Q: Which part of the target does the starting binder cover? The target is a WSC-domain-containing protein from the fungus Lentinus tigrinus, and the binder is a nanobody.
Target sequence: MRFTPLTLIALALPVYVYSFDPPTLPFGWTTWYACVVDNPSRVIVDDVITQSSNNTPAACIEHCDAQLYLWAGVEYSNECHCGIGLQPLGPPPQAPVSECDLPCSGDPNLACGGSWRIQIYLCTGLPRCGA
Starting binder sequence: QVQLQESGGGLVQAGGSLRLSCAASGTISSLNTAGWYRQAPGKEREFVATIYARDRTHYADSVKGRFTISRDNAKNTVYLQMNSLKPEDTAVYYCAVLKDLITWDYYWGQGTQVTVSS

A: It covers a largely greasy, aromatic surface. Trp32, Tyr33 and Trp71 of the target lie on strands, as do Ile84 and Gly85, and a proline-rich loop runs on from Leu86 to Pro91. Val45, Asp46, Leu68, Leu70 and Arg128 fill out the rest. The binder reaches this surface mostly with its second and third CDR loops, helped by Tyr37 and Trp108 from the framework. Numbers simply count along each chain as shown, so they are not a standard antibody scheme. The structures are computed models, and every verdict on binding is also a calculation, based on how a structure prediction model rated the interface; nothing here is a laboratory measurement.

Q: Start with CDR2 of the binder. Could you check whether Y52V gives the target a stronger partner than the baseline?

A: No, a much weaker one is predicted. In the baseline, the binder's Tyr52 packs against Val45, Ile84 and Gly85 of the target, and its side chain hydrogen-bonds to the backbone of Leu86. With valine, the model can't place the residue with confidence, so no new contacts can be read. A likely reason is that valine is smaller and has no polar group to replace that hydrogen bond. The baseline stays as it was.

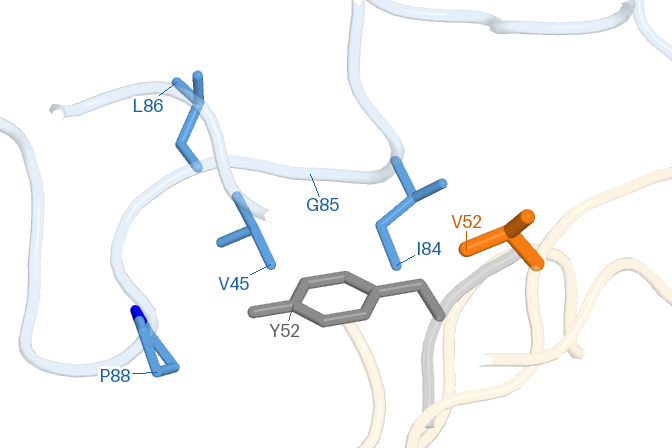
Y52V in close-up, with the old side chain in gray, the new one in orange and the target's Val45, Ile84, Gly85, Leu86 and Pro88 in blue. Dashes in these pictures mark polar contacts in a single prediction; the description keeps to bonds found in a majority of the models.

Q: Now CDR3. Is it correct to say that the L101D mutant outperforms the baseline in binding the target?

A: Incorrect; it is predicted to underperform by a wide margin. The binder's Leu101 packs on two target tryptophans, Trp32 and Trp71. Aspartate in its place has no reliable position in the model. The swap puts a negative charge where a greasy side chain met two aromatic rings, which probably costs a good deal. Leu101 stays in the baseline.

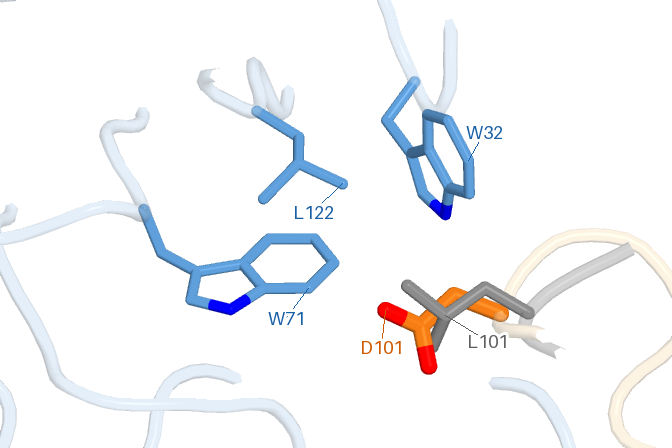
L101D in close-up, beside Trp32, Trp71 and Leu122 of the target.

Q: Same position, different chemistry: any binding benefit from L101Y?

A: Yes, a predicted benefit. Tyr101 keeps the packing on Trp32 and Trp71 and extends it to Leu86 of the target. The binder's backbone at this position also forms a hydrogen bond to Tyr33. The larger aromatic side chain plausibly helps by covering more of this greasy patch. The baseline now carries L101Y.

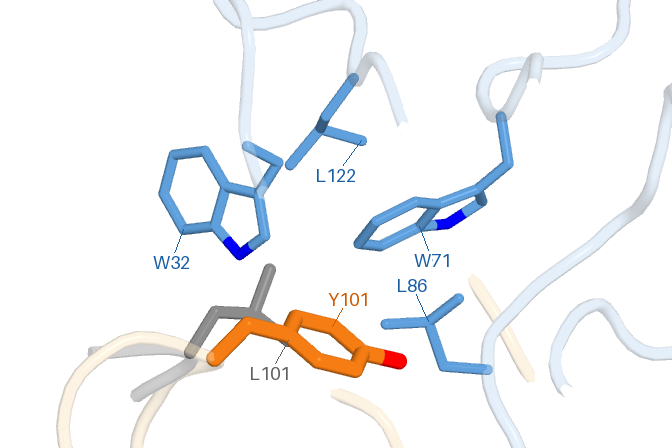
L101Y in close-up, with Trp32, Trp71, Leu86 and Leu122 of the target.

Q: Next door in CDR3 is Ile102. Tag the I102H mutant with one of: better, worse, tie.

A: Worse, by prediction. Ile102 packs on the target's Trp32, and His102 still does. What disappears is the neighbouring backbone hydrogen bond from the binder's Tyr101 to Tyr33. Histidine is more polar than isoleucine, so it may simply suit the face of Trp32 less well. The swap is dropped.

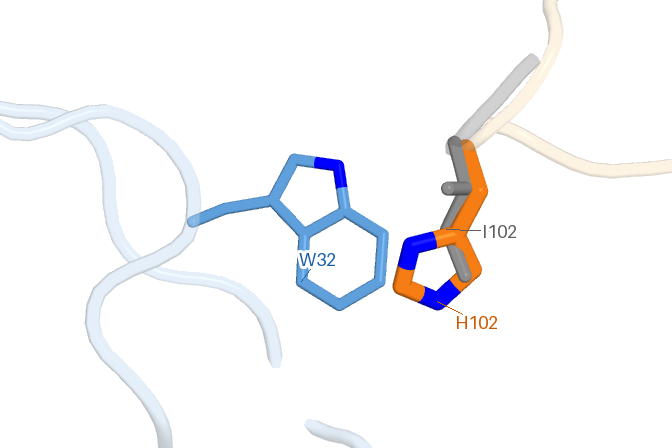
I102H in close-up, next to the target's Trp32.

Q: Would W104M, also in CDR3, likely compromise the hold of the binder on the target?

A: Yes, and severely, according to the model. Trp104 of the binder hydrogen-bonds to Tyr33 and packs along the target's loop, on Leu86, Pro88, Gly90, Pro91 and Pro92. Methionine there has no dependable placement. It is greasy too, but it lacks the broad aromatic ring and the polar group of tryptophan, and that is the probable cost. Trp104 stays.

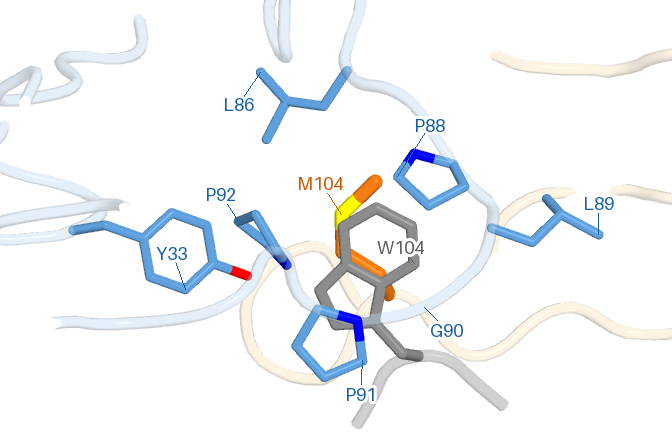
W104M in close-up, with Tyr33, Leu86, Pro88, Leu89, Gly90, Pro91 and Pro92 of the target.

Q: Back in CDR2, does T50S make a stronger partner for the target than the baseline?

A: No, a weaker one is expected. Thr50 makes only a marginal contact with the target's Pro88, and Ser50 makes none that holds. Two contacts elsewhere go as well: the hydrogen bond from the binder's Tyr52 to the backbone of Leu86, and the packing of Trp108 on Leu89. Serine is threonine without a methyl group, so even this small loss of bulk may matter here. The baseline keeps Thr50.

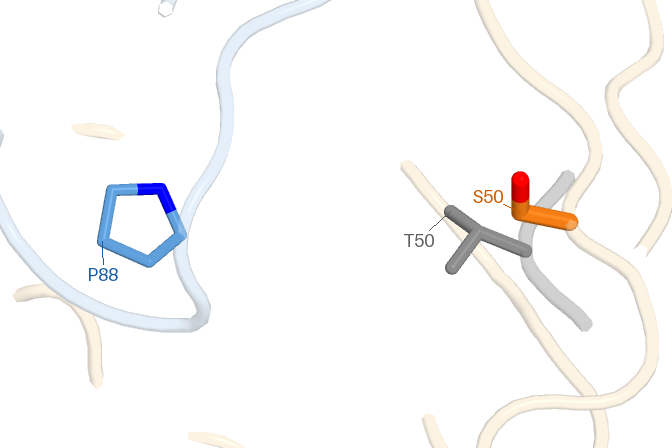
T50S in close-up, near Pro88 of the target.

Q: Take the tyrosine now at 101. Is it correct to say that Y101H outperforms the baseline?

A: Incorrect; the prediction is a large drop. His101 still packs on Trp32 and Trp71 and keeps the backbone hydrogen bond to Tyr33, but it no longer reaches the target's Leu86. Elsewhere, the binder's Tyr106 loses its hydrogen bond to the backbone of Leu89. Histidine's ring is smaller and more polar than tyrosine's, which may suit this greasy patch less. Tyr101 is retained.

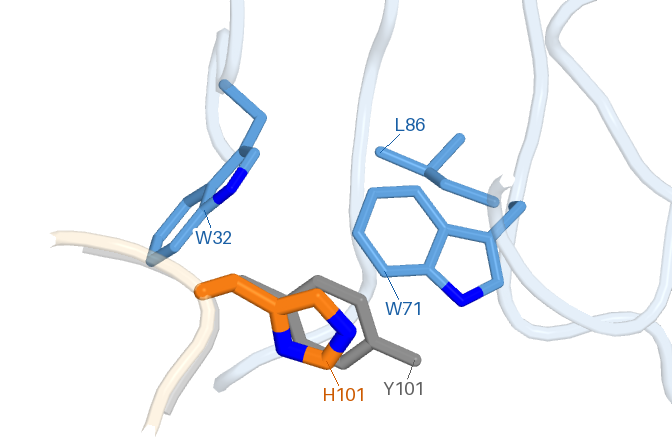
Y101H in close-up, with the target's Trp32, Trp71 and Leu86.

Q: Any binding benefit from R54V, in CDR2?

A: None; it is predicted to be a serious liability. In the baseline, the side chain of Arg54 hydrogen-bonds to the backbone of the target's Leu68 and packs on Leu70. The model has no firm position for Val54. Valine is short and can't hydrogen-bond through its side chain, so the loss of that bond is a reasonable explanation. The arginine stays.

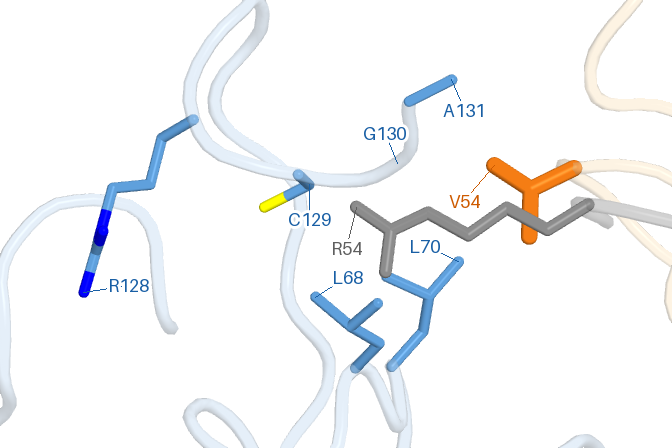
R54V in close-up, with Leu68, Leu70, Arg128, Cys129, Gly130 and Ala131 of the target.

Q: Beside it sits Ala53. How would you tag the A53I mutant: better, worse or tie?

A: Worse, as modelled, even though the swap gains a contact. Ala53 only grazes the target's Leu70, while Ile53 packs on it properly. In exchange, the backbone hydrogen bond from the binder's Tyr101 to Tyr33 is lost. The extra bulk may be awkward at this spot, but the contacts alone don't settle it. Ala53 remains.

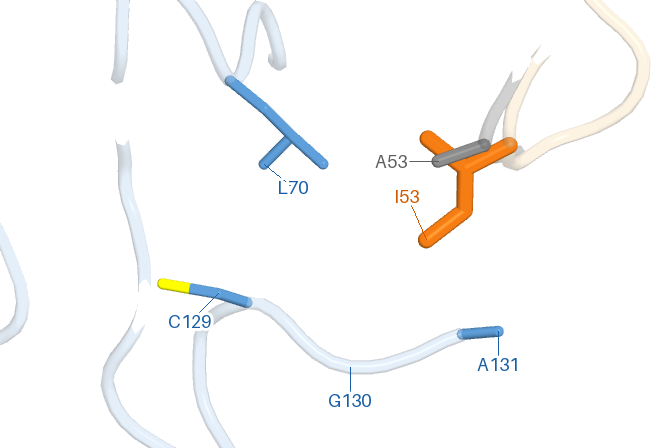
A53I in close-up, with Leu70, Cys129, Gly130 and Ala131 of the target.

Q: Would S30M, in CDR1, likely compromise the binder's hold?

A: Yes, it is expected to weaken it. Yet neither Ser30 nor Met30 has a steady contact with the target, and no other contact is seen to change. The interface therefore doesn't explain the result, and it is best left as an open question. The baseline is unchanged.

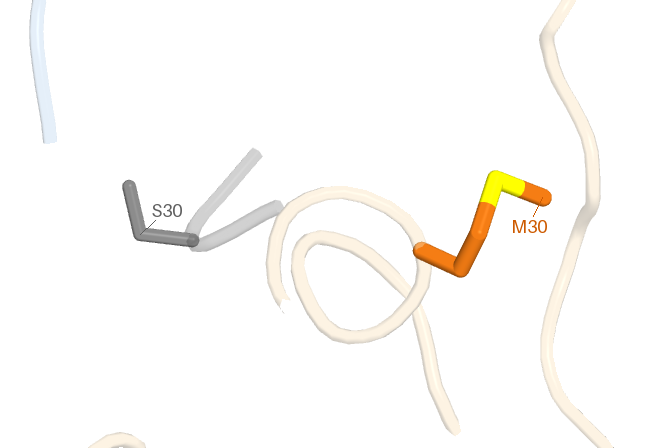
S30M in close-up, with the old binder laid onto the new pose and no target residue near enough to be drawn.

Q: Position 101 once more, this time with a bigger ring. Is the Y101W mutant a stronger partner for the target?

A: No, a far weaker one is predicted. Trp101 packs on the same three target residues as Tyr101: Trp32, Trp71 and Leu86. The backbone hydrogen bond to Tyr33 is gone, and so is the packing of the binder's Tyr106 on Leu89, while Trp104 picks up Gln87. Tryptophan may be too large to sit here without disturbing its surroundings. Tyr101 holds its place.

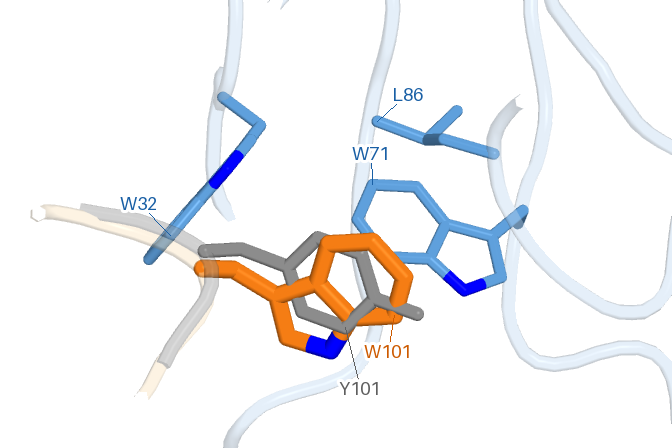
Y101W in close-up, with Trp32, Trp71 and Leu86 of the target.

Q: Later in CDR3, is it correct to say that Y106N outperforms the baseline?

A: Correct; it is predicted to do better. Tyr106 packs on the target's Leu89 and hydrogen-bonds to its backbone. Asn106 gives up both and hydrogen-bonds to the backbone of Pro88 instead. Nearby, the binder's Leu98 now packs on Pro88 and His58 on Asp46. The backbone hydrogen bond from Tyr101 to Tyr33 is lost, so that bond can't be essential to a good prediction. A small polar side chain seems to suit this spot, perhaps by leaving its neighbours more room. The baseline now carries L101Y and Y106N.

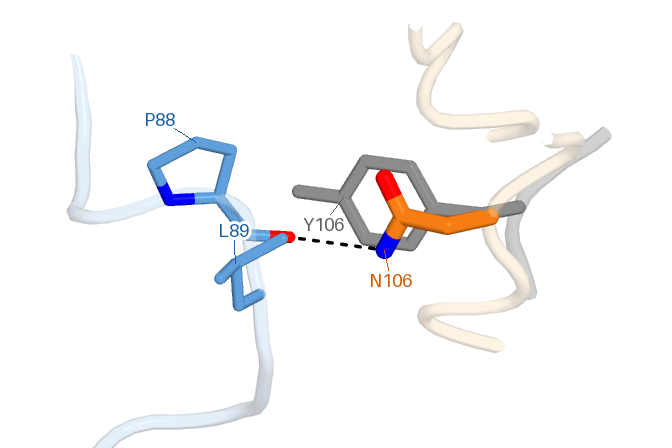
Y106N in close-up, with the target's Pro88 and Leu89.

Q: On this new baseline, any binding benefit from Y52H?

A: None, and the predicted harm is large. Tyr52 still packs on Val45, Ile84 and Gly85 of the target and hydrogen-bonds to the backbone of Leu86. His52 can't be positioned with any certainty. Histidine is aromatic and polar as well, so those traits alone are evidently not enough; its smaller size may be what counts. Tyr52 stays.

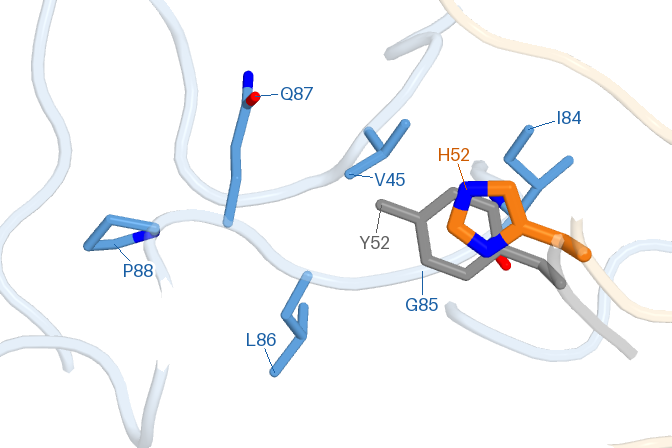
Y52H in close-up, with Val45, Ile84, Gly85, Leu86, Gln87 and Pro88 of the target.

Q: And Y52M, which is long and greasy? Better, worse or tie?

A: Much worse, on the model's reckoning. Met52 also lacks a trustworthy placement, so its contacts can't be compared with those of Tyr52. Methionine has length but no ring, and no hydroxyl to stand in for tyrosine's polar end, which likely explains the loss. The baseline is kept.

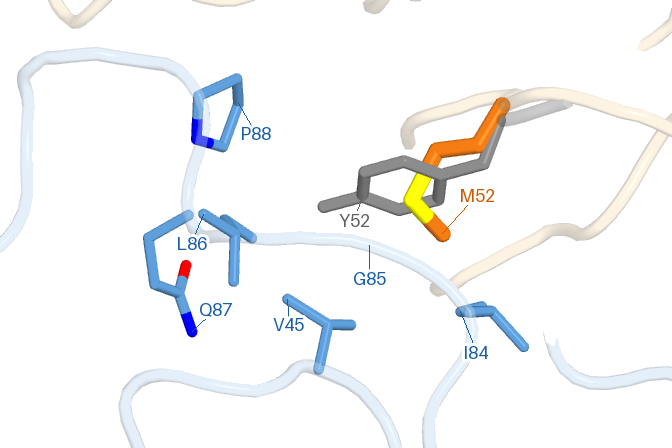
Y52M in close-up, laid onto the earlier design's pose, with Val45, Ile84, Gly85, Leu86, Gln87 and Pro88 of the target.

Q: The baseline has changed since R54V was first tried. Would that swap likely compromise the hold now?

A: Yes, and again by a large predicted margin. Here Arg54 hydrogen-bonds to the backbone of both Leu68 and Arg128 of the target and packs on Leu70 and Ala131. Val54 keeps no more than a faint touch on Ala131. The same inference fits both backgrounds: valine is too short and nonpolar to replace arginine. The swap is rejected.

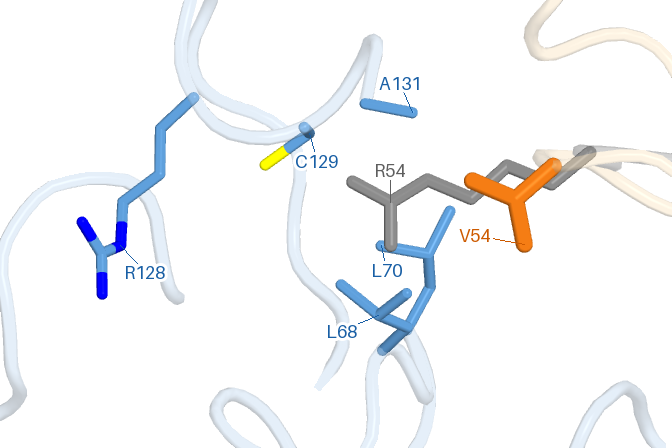
R54V in close-up on the newer baseline, with Leu68, Leu70, Arg128, Cys129 and Ala131 of the target.

Q: Which design comes out best overall?

A: The one carrying L101Y and Y106N, which is predicted to bind far better than the starting binder. Each swap was a predicted improvement when it was added.
Final binder sequence: QVQLQESGGGLVQAGGSLRLSCAASGTISSLNTAGWYRQAPGKEREFVATIYARDRTHYADSVKGRFTISRDNAKNTVYLQMNSLKPEDTAVYYCAVLKDYITWDNYWGQGTQVTVSS

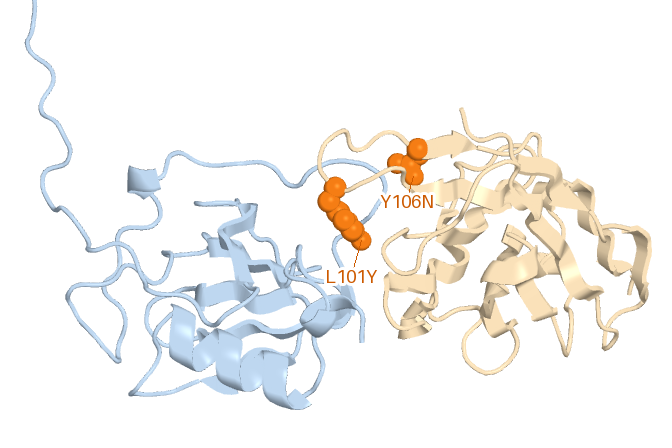
The whole final complex, with the target in pale blue, the binder in pale orange and the changed side chains at 101 and 106 as orange spheres.

Q: So what does this target want from a binder?

A: The predictions favor large aromatic side chains at a few exact places, backed by polar ones that reach the target's backbone. At 52, tyrosine is favored: valine, histidine and methionine all fall far behind. At 101, beside Trp32 and Trp71, tyrosine is favored over leucine; aspartate did very badly against leucine, and histidine and tryptophan did very badly against tyrosine. At 104, tryptophan suits the proline-rich loop and methionine does not. At 54, a long side chain that can hydrogen-bond, arginine, is favored over valine on both backgrounds.

Elsewhere, restraint pays. Asparagine is preferred to tyrosine at 106, isoleucine to histidine at 102, threonine to serine at 50 and alanine to isoleucine at 53, though each of these rests on a single comparison. The penalty for methionine at 30 remains unexplained. Tyr37, Arg56, His58 and Trp108 also touch the target, but no swap tests them. Above all, avoid charge against the tryptophans, and don't assume that an added contact means a better binder: A53I gains one and is still predicted to be worse.